The surface the binder covers on its target, an Apple domain-containing protein from Adineta steineri, runs from a hydrophobic helical stretch near the N terminus to the end of another helix and the loop beyond it. The structures and binding effects here all come from computation, so they are plausible estimates rather than measurements.

Target sequence: MLIVNLLYFLDNQWICSNMIVLQEKDMLGSDMANRRSTTYTECCSFCLSTPGCSGFVWGWPNNTYPLHQSRCYLKNGFVIPNSAARFTSAHF

Starting minibinder, 90 residues: SEKALRKAVRKAAKRLIKLAKKASKKLPKKIRRRIKSKTNIMKKFAKAKGKKPVRVGKMKFPAERREMIMKEMLKRANGAIAALEALANQ

Binder helices 1 and 2 meet target L6, F9 and L10. Strand 2 and the following loop lie against target S45, L48, S49 and P51, and helix 3 spans both patches, crossing target W14. Each step makes one or more swaps in the binder and is compared with the baseline, the best design so far.

Step 1. If M73->R is introduced, the predicted verdict for binding is severe impairment. M73, in helix 3, rests against target W14, and with arginine there the binder cannot be placed reliably. A charged group is probably a poor substitute for methionine's flexible, nonpolar cover of this ring.

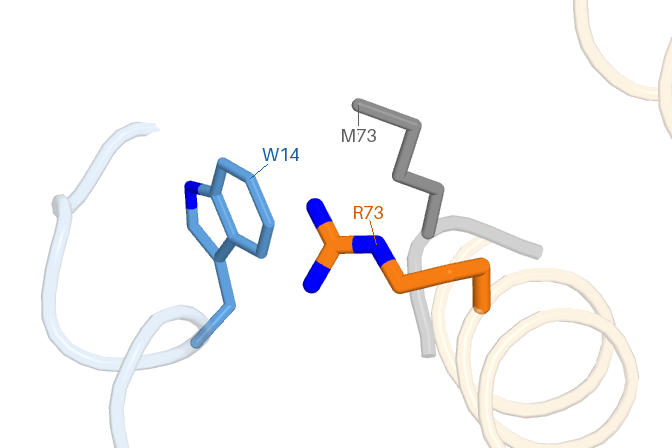
M73->R beside target W14, overlaid on the earlier pose, with the old side chain gray, the new one orange and the target's residue blue. Only one of the repeated predictions is pictured each time, with dashes for its possible hydrogen bonds; only those that persist from model to model count as bonds in the text.

Step 2. For the K38->R/F61->Y variant, we'd expect binding to be stronger than the baseline's. In helix 2, K38 lies against target F9 and L10 and hydrogen-bonds to the backbone of L10 and D11. Arginine keeps all this, adds bonds to the target's F9 backbone and N12, and reaches W14, plausibly through its broad, donor-rich guanidinium group. In strand 2, tyrosine covers target L48 and S49 as phenylalanine does. Neither swap is tested alone, and both enter the baseline.

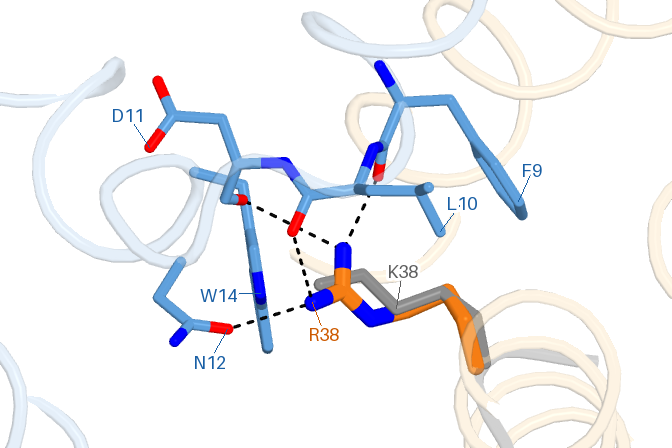
K38->R with target F9, L10, D11, N12 and W14.

Step 3. Note on A77->I/A83->R: predicted binding goes down sharply. These helix 3 alanines touch target F9 and L2, respectively, and the variant yields no trustworthy complex. Larger side chains may hold the helix away from the target, though either swap could be responsible.

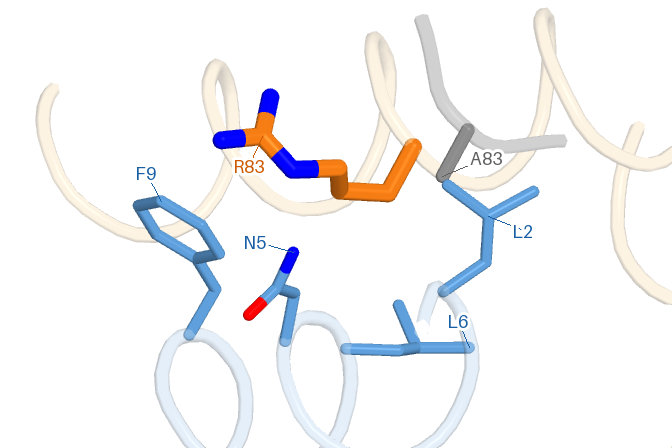
A83->R with target L2, N5, L6 and F9.

Step 4. The way I read the prediction, I31->V/R65->K is a loss for binding. In helix 2, I31 sits against target L10, whereas the shorter valine only grazes L6 and L10. In helix 3, lysine keeps R65's contact with target L48 and F92, but bonds to the backbone of C47 and T50 instead of C47, L48 and C53. This pair alone cannot separate thinner packing from altered bonding.

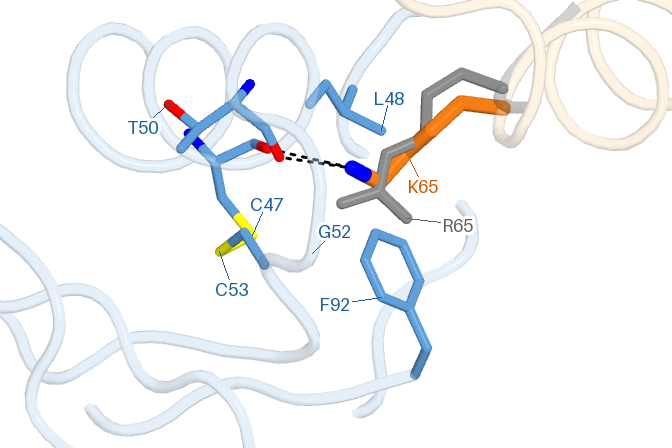
R65->K with target C47, L48, T50, C53 and F92.

Step 5. Under the I35->V/E72->P variant, interaction with the target is predicted to be favoured. Position 35, in helix 2, moves its contact from target L6 to L10. In helix 3, proline stays against target S17 but gives up glutamate's hydrogen bond to it and the contact with W14. Elsewhere, binder R34 gains a bond to the target's L10 backbone, and binder M59 and Y61 reach target F46 and S45, while binder R65 loses its bond to L48. Proline can bend a helix, so the binder may settle differently, but the credit belongs to the pair. Both swaps carry forward.

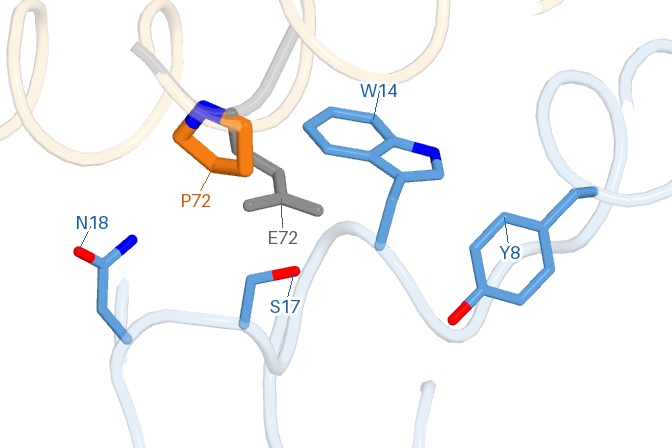
E72->P with target Y8, W14, S17 and N18.

Step 6. If R34->V is introduced, the computed verdict for binding is impairment. Valine at this helix 2 position still touches target L10, but its side chain cannot replace arginine's hydrogen bond to that residue's backbone. Binder V35 also loses L10, which suggests a looser hold around this leucine.

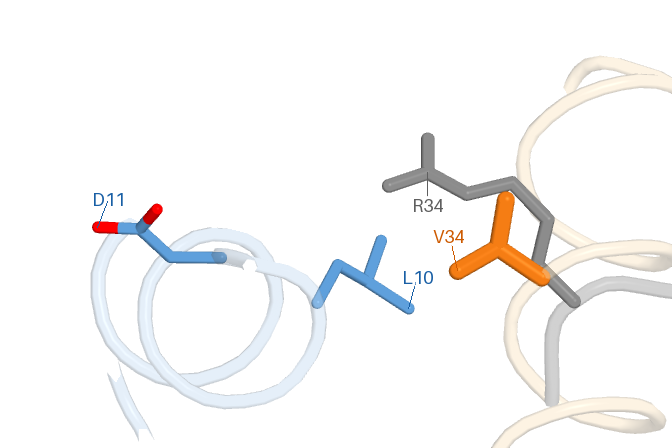
R34->V with target L10 and D11.

Step 7. For R65->E/R76->K, we'd expect binding to be far weaker than the baseline's. R65 lies on target L48 and F92 and bonds to the C53 backbone. Further along helix 3, R76 lies on target Y8, F9 and W14 and bonds to the Y8 backbone. The variant's placement is uncertain. Glutamate cannot donate a bond to a backbone carbonyl, and lysine lacks arginine's flat face for aromatic neighbours, so both may contribute.

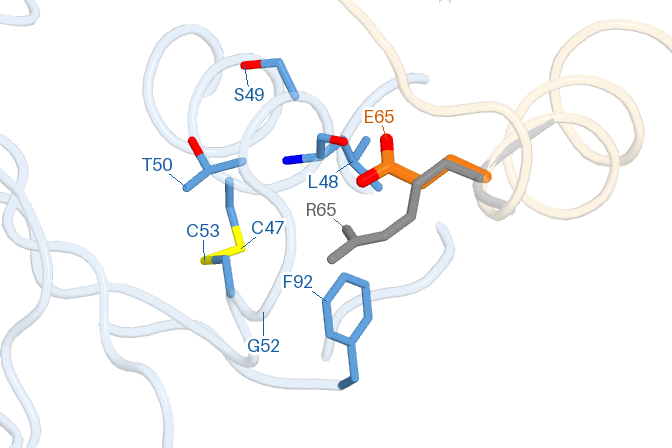
R65->E overlaid on the earlier pose, with target L48, C53 and F92.

Step 8. Note on R65->I/R76->M: modelled binding falls steeply. No dependable arrangement emerges. Both replacements offer nonpolar bulk but cannot make the arginines' hydrogen bonds to the target backbone, suggesting that bulk is insufficient at one or both sites.

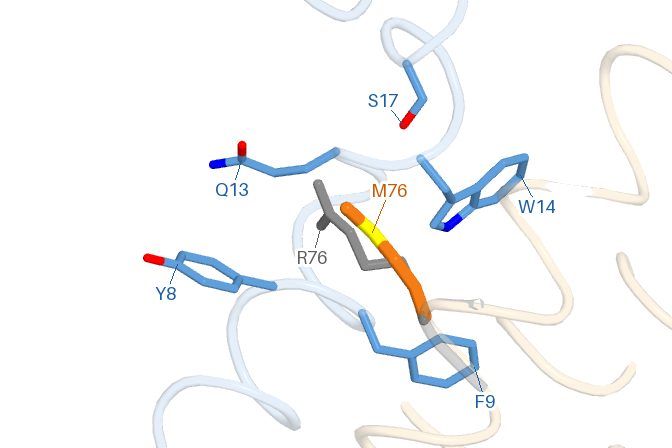
R76->M with target Y8, F9, W14 and S17.

Step 9. As I see it, Y61->D is a large predicted loss for binding. The tyrosine covers target S45, L48 and S49, while aspartate holds no lasting contact. The binder shifts, with its M59 leaving target S45 and F46 and its P62 leaving S49. New contacts from binder R38 and I41 do not compensate. An aromatic ring seems to seat this strand in a way that a short, charged side chain cannot.

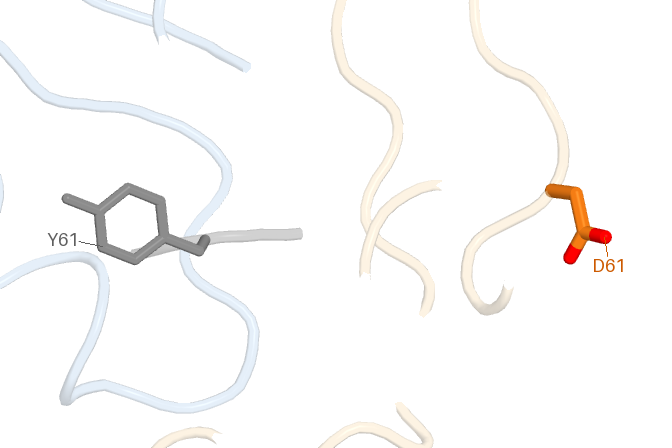
Y61->D, with the old binder overlaid on the new pose.

Step 10. Under M59->S/R65->L, interaction with the target is expected to be strongly disfavoured. M59, in strand 2, leans on target S45 and F46, which serine is probably too short to cover. Leucine meanwhile cannot supply R65's bond to target C53. With no reliable complex, the share of each is unknown.

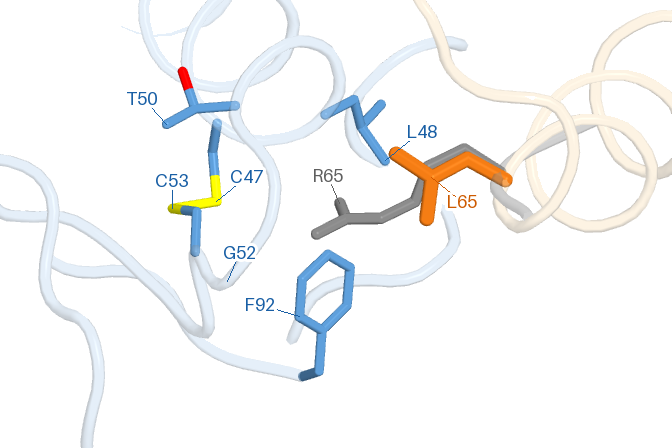
R65->L overlaid on the earlier pose, with target L48, C53 and F92.

Step 11. If P62->D/A86->L is introduced, the predicted verdict for binding is heavy impairment. The loop residue P62 nestles against target S49 and P51, while A86 in helix 3 only brushes target M1. The variant finds no convincing position. Losing a rigid, nonpolar loop residue is a plausible cause, though leucine's bulk could also matter.

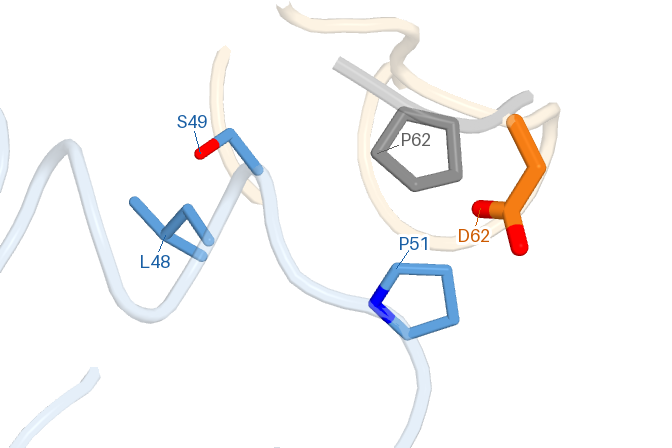
P62->D overlaid on the earlier pose, with target L48, S49 and P51.

Step 12. For R38->V/A80->H, we'd expect much weaker binding than the baseline's. Valine drops R38's hydrogen bonds to target F9, L10 and N12 and scarcely reaches L10. In helix 3, A80 fits against target L6 and F9, whereas histidine meets L10. Binder L16 and I31 also lose their usual partners, so shortening one side chain while enlarging the other appears to unsettle the whole patch.

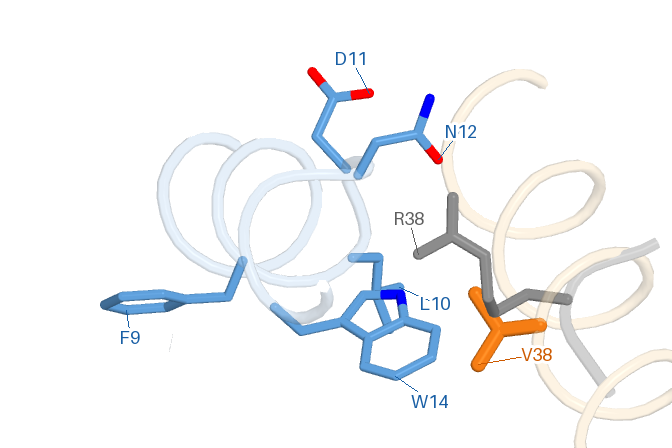
R38->V with target F9, L10 and N12.

Step 13. Note on R65->K: predicted binding stays about where it is. Lysine keeps target L48 but loses F92 and the bond to C53, while binder R38 and I41 pick up target W14. A long, positive side chain may matter more here than any particular bond. This also points toward I31->V as the liability in step 4, although the baseline has since changed. R65 is retained.

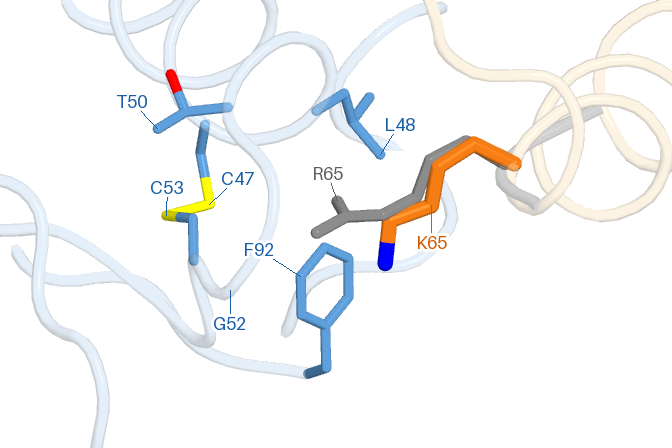
R65->K with target L48, T50, C53 and F92.

Step 14. To my eye, R34->Q/P62->R is a major loss for computed binding. The swaps remove the arginine that bonds to target L10 and the proline that fits against target S49 and P51, and the resulting complex is too uncertain to interpret. Both positions figure in earlier losses, and either could account for this one.

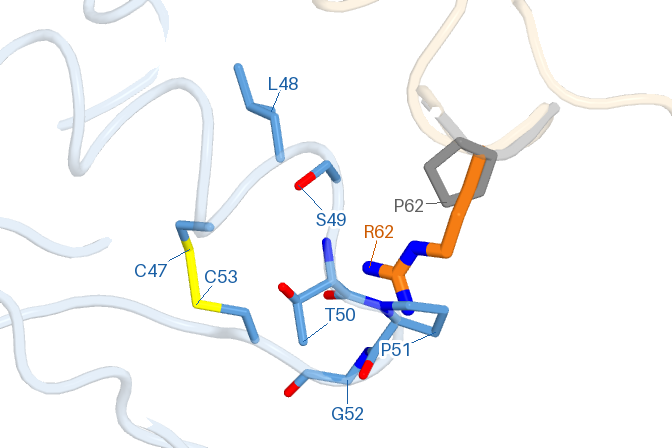
P62->R overlaid on the earlier pose, with target L48, S49 and P51.

Step 15. Under L16->H, modelled interaction with the target is disfavoured. L16, in helix 1, presses on target F9, whereas histidine merely skims L10. Binder R38 also stops packing against target F9, and binder R34 loses its bond to L10. The more polar ring likely suits this hydrophobic spot less well.

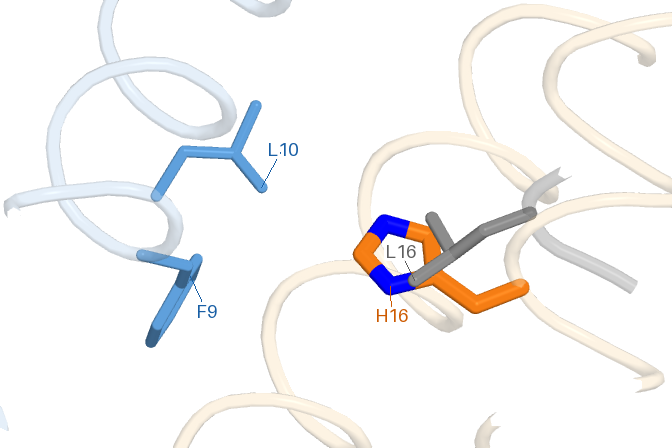
L16->H with target F9 and L10.

Step 16. If K43->F is introduced, the predicted verdict for binding is improvement. Neither side chain at this helix 2 position makes lasting contact with the target, so direct contacts do not explain it. Elsewhere, binder R38 and I41 gain target W14, and binder R65 bonds to the L48 backbone. Phenylalanine might act through the binder's own packing. The swap joins the baseline.

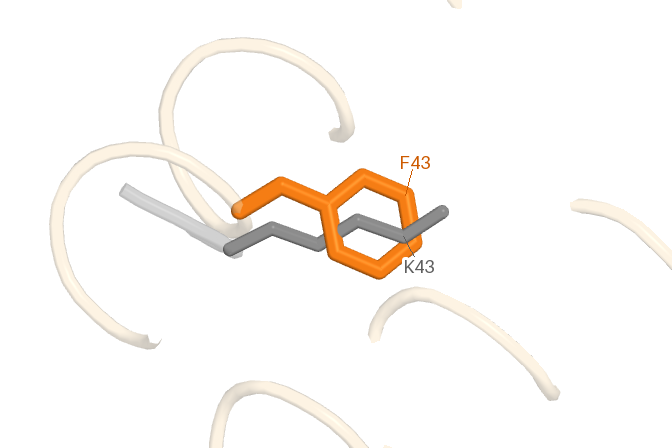
K43->F, with no target residue near enough to draw.

Step 17. For R65->L/A80->V, we'd expect binding far below the baseline's. R65 now bonds to the backbone of target L48, T50 and C53, which a leucine side chain cannot do, and valine may crowd the place where A80 meets target L6 and F9. No credible complex is available to distinguish these explanations.

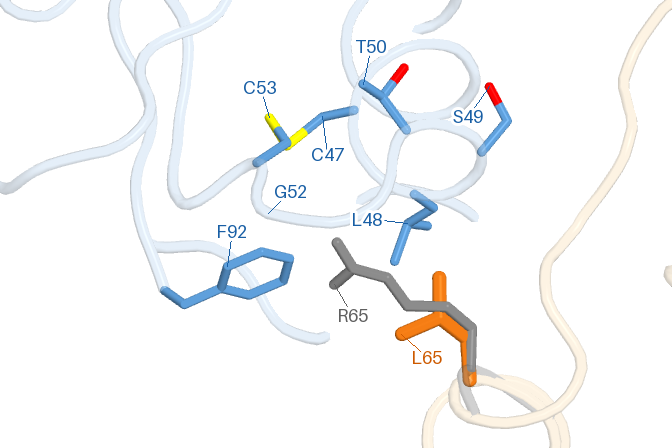
R65->L overlaid on the earlier pose, with target L48, T50, C53 and F92.

Step 18. The way I see it, K52->Q/K60->T is a non-event for predicted binding. Loop position 52 has no persistent target contact with either residue, and position 60 in strand 2 only grazes target S49 before and after. Both seem peripheral, and the baseline keeps its lysines.

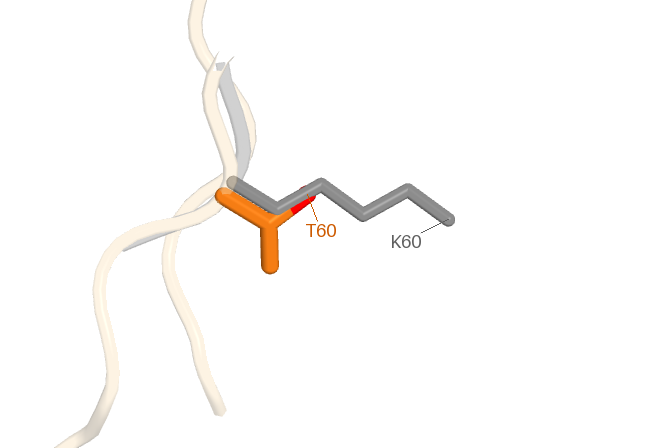
K60->T, with no target residue near enough to draw.

Step 19. Under I69->Q, interaction with the target is predicted to be heavily disfavoured. I69, in helix 3, bridges target W14 and L48, and with glutamine the binder has no well-defined placement. A polar amide is presumably costly between these hydrophobic side chains.

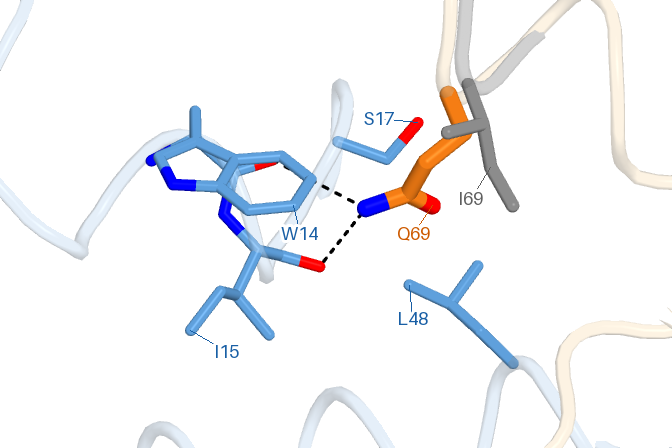
I69->Q with target W14, I15, S17 and L48.

The best design overall is that of step 16, which carries I35->V/K38->R/K43->F/F61->Y/E72->P. It is predicted to bind far better than the start, with a confidently modelled interface.

Final sequence: SEKALRKAVRKAAKRLIKLAKKASKKLPKKIRRRVKSRTNIMFKFAKAKGKKPVRVGKMKYPAERREMIMKPMLKRANGAIAALEALANQ

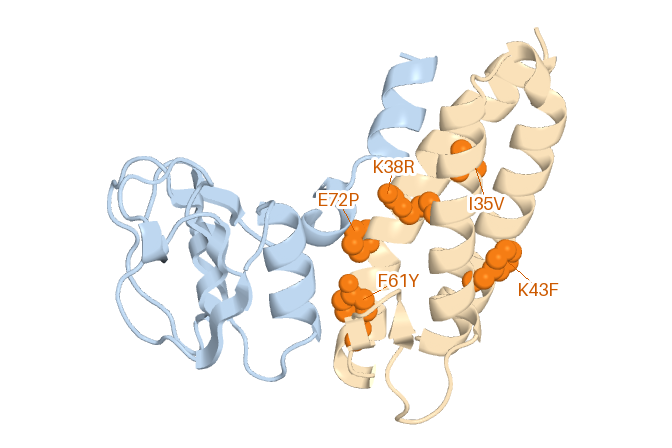
The whole final complex, with the target pale blue, the binder pale orange and the side chains that differ from the start as orange spheres.

The predictions favour a binder that covers the target's F9, L10, W14 and L48 with nonpolar side chains. On the binder, that means leucine at 16, probably isoleucine at 31, and hydrophobic I69 and M73 against target W14. An aromatic residue at 61 suits the target's S45, L48 and S49, flanked by binder M59 and P62, whose value is inferred only from paired swaps.

Around this core, the predictions favour long, positive hydrogen-bond donors that reach the target's backbone: arginine at 34, 38 and 76, the latter two judged from pairs, and arginine or lysine at 65. Alanines at 77, 80 and 83 appear to let helix 3 lie close to the target. V35 and P72 are favoured together, and F43 helps without steady contact. The changes to avoid are polar or charged residues at the hydrophobic contacts, nonpolar or acidic replacements for these arginines, and probably extra bulk on the alanine face of helix 3.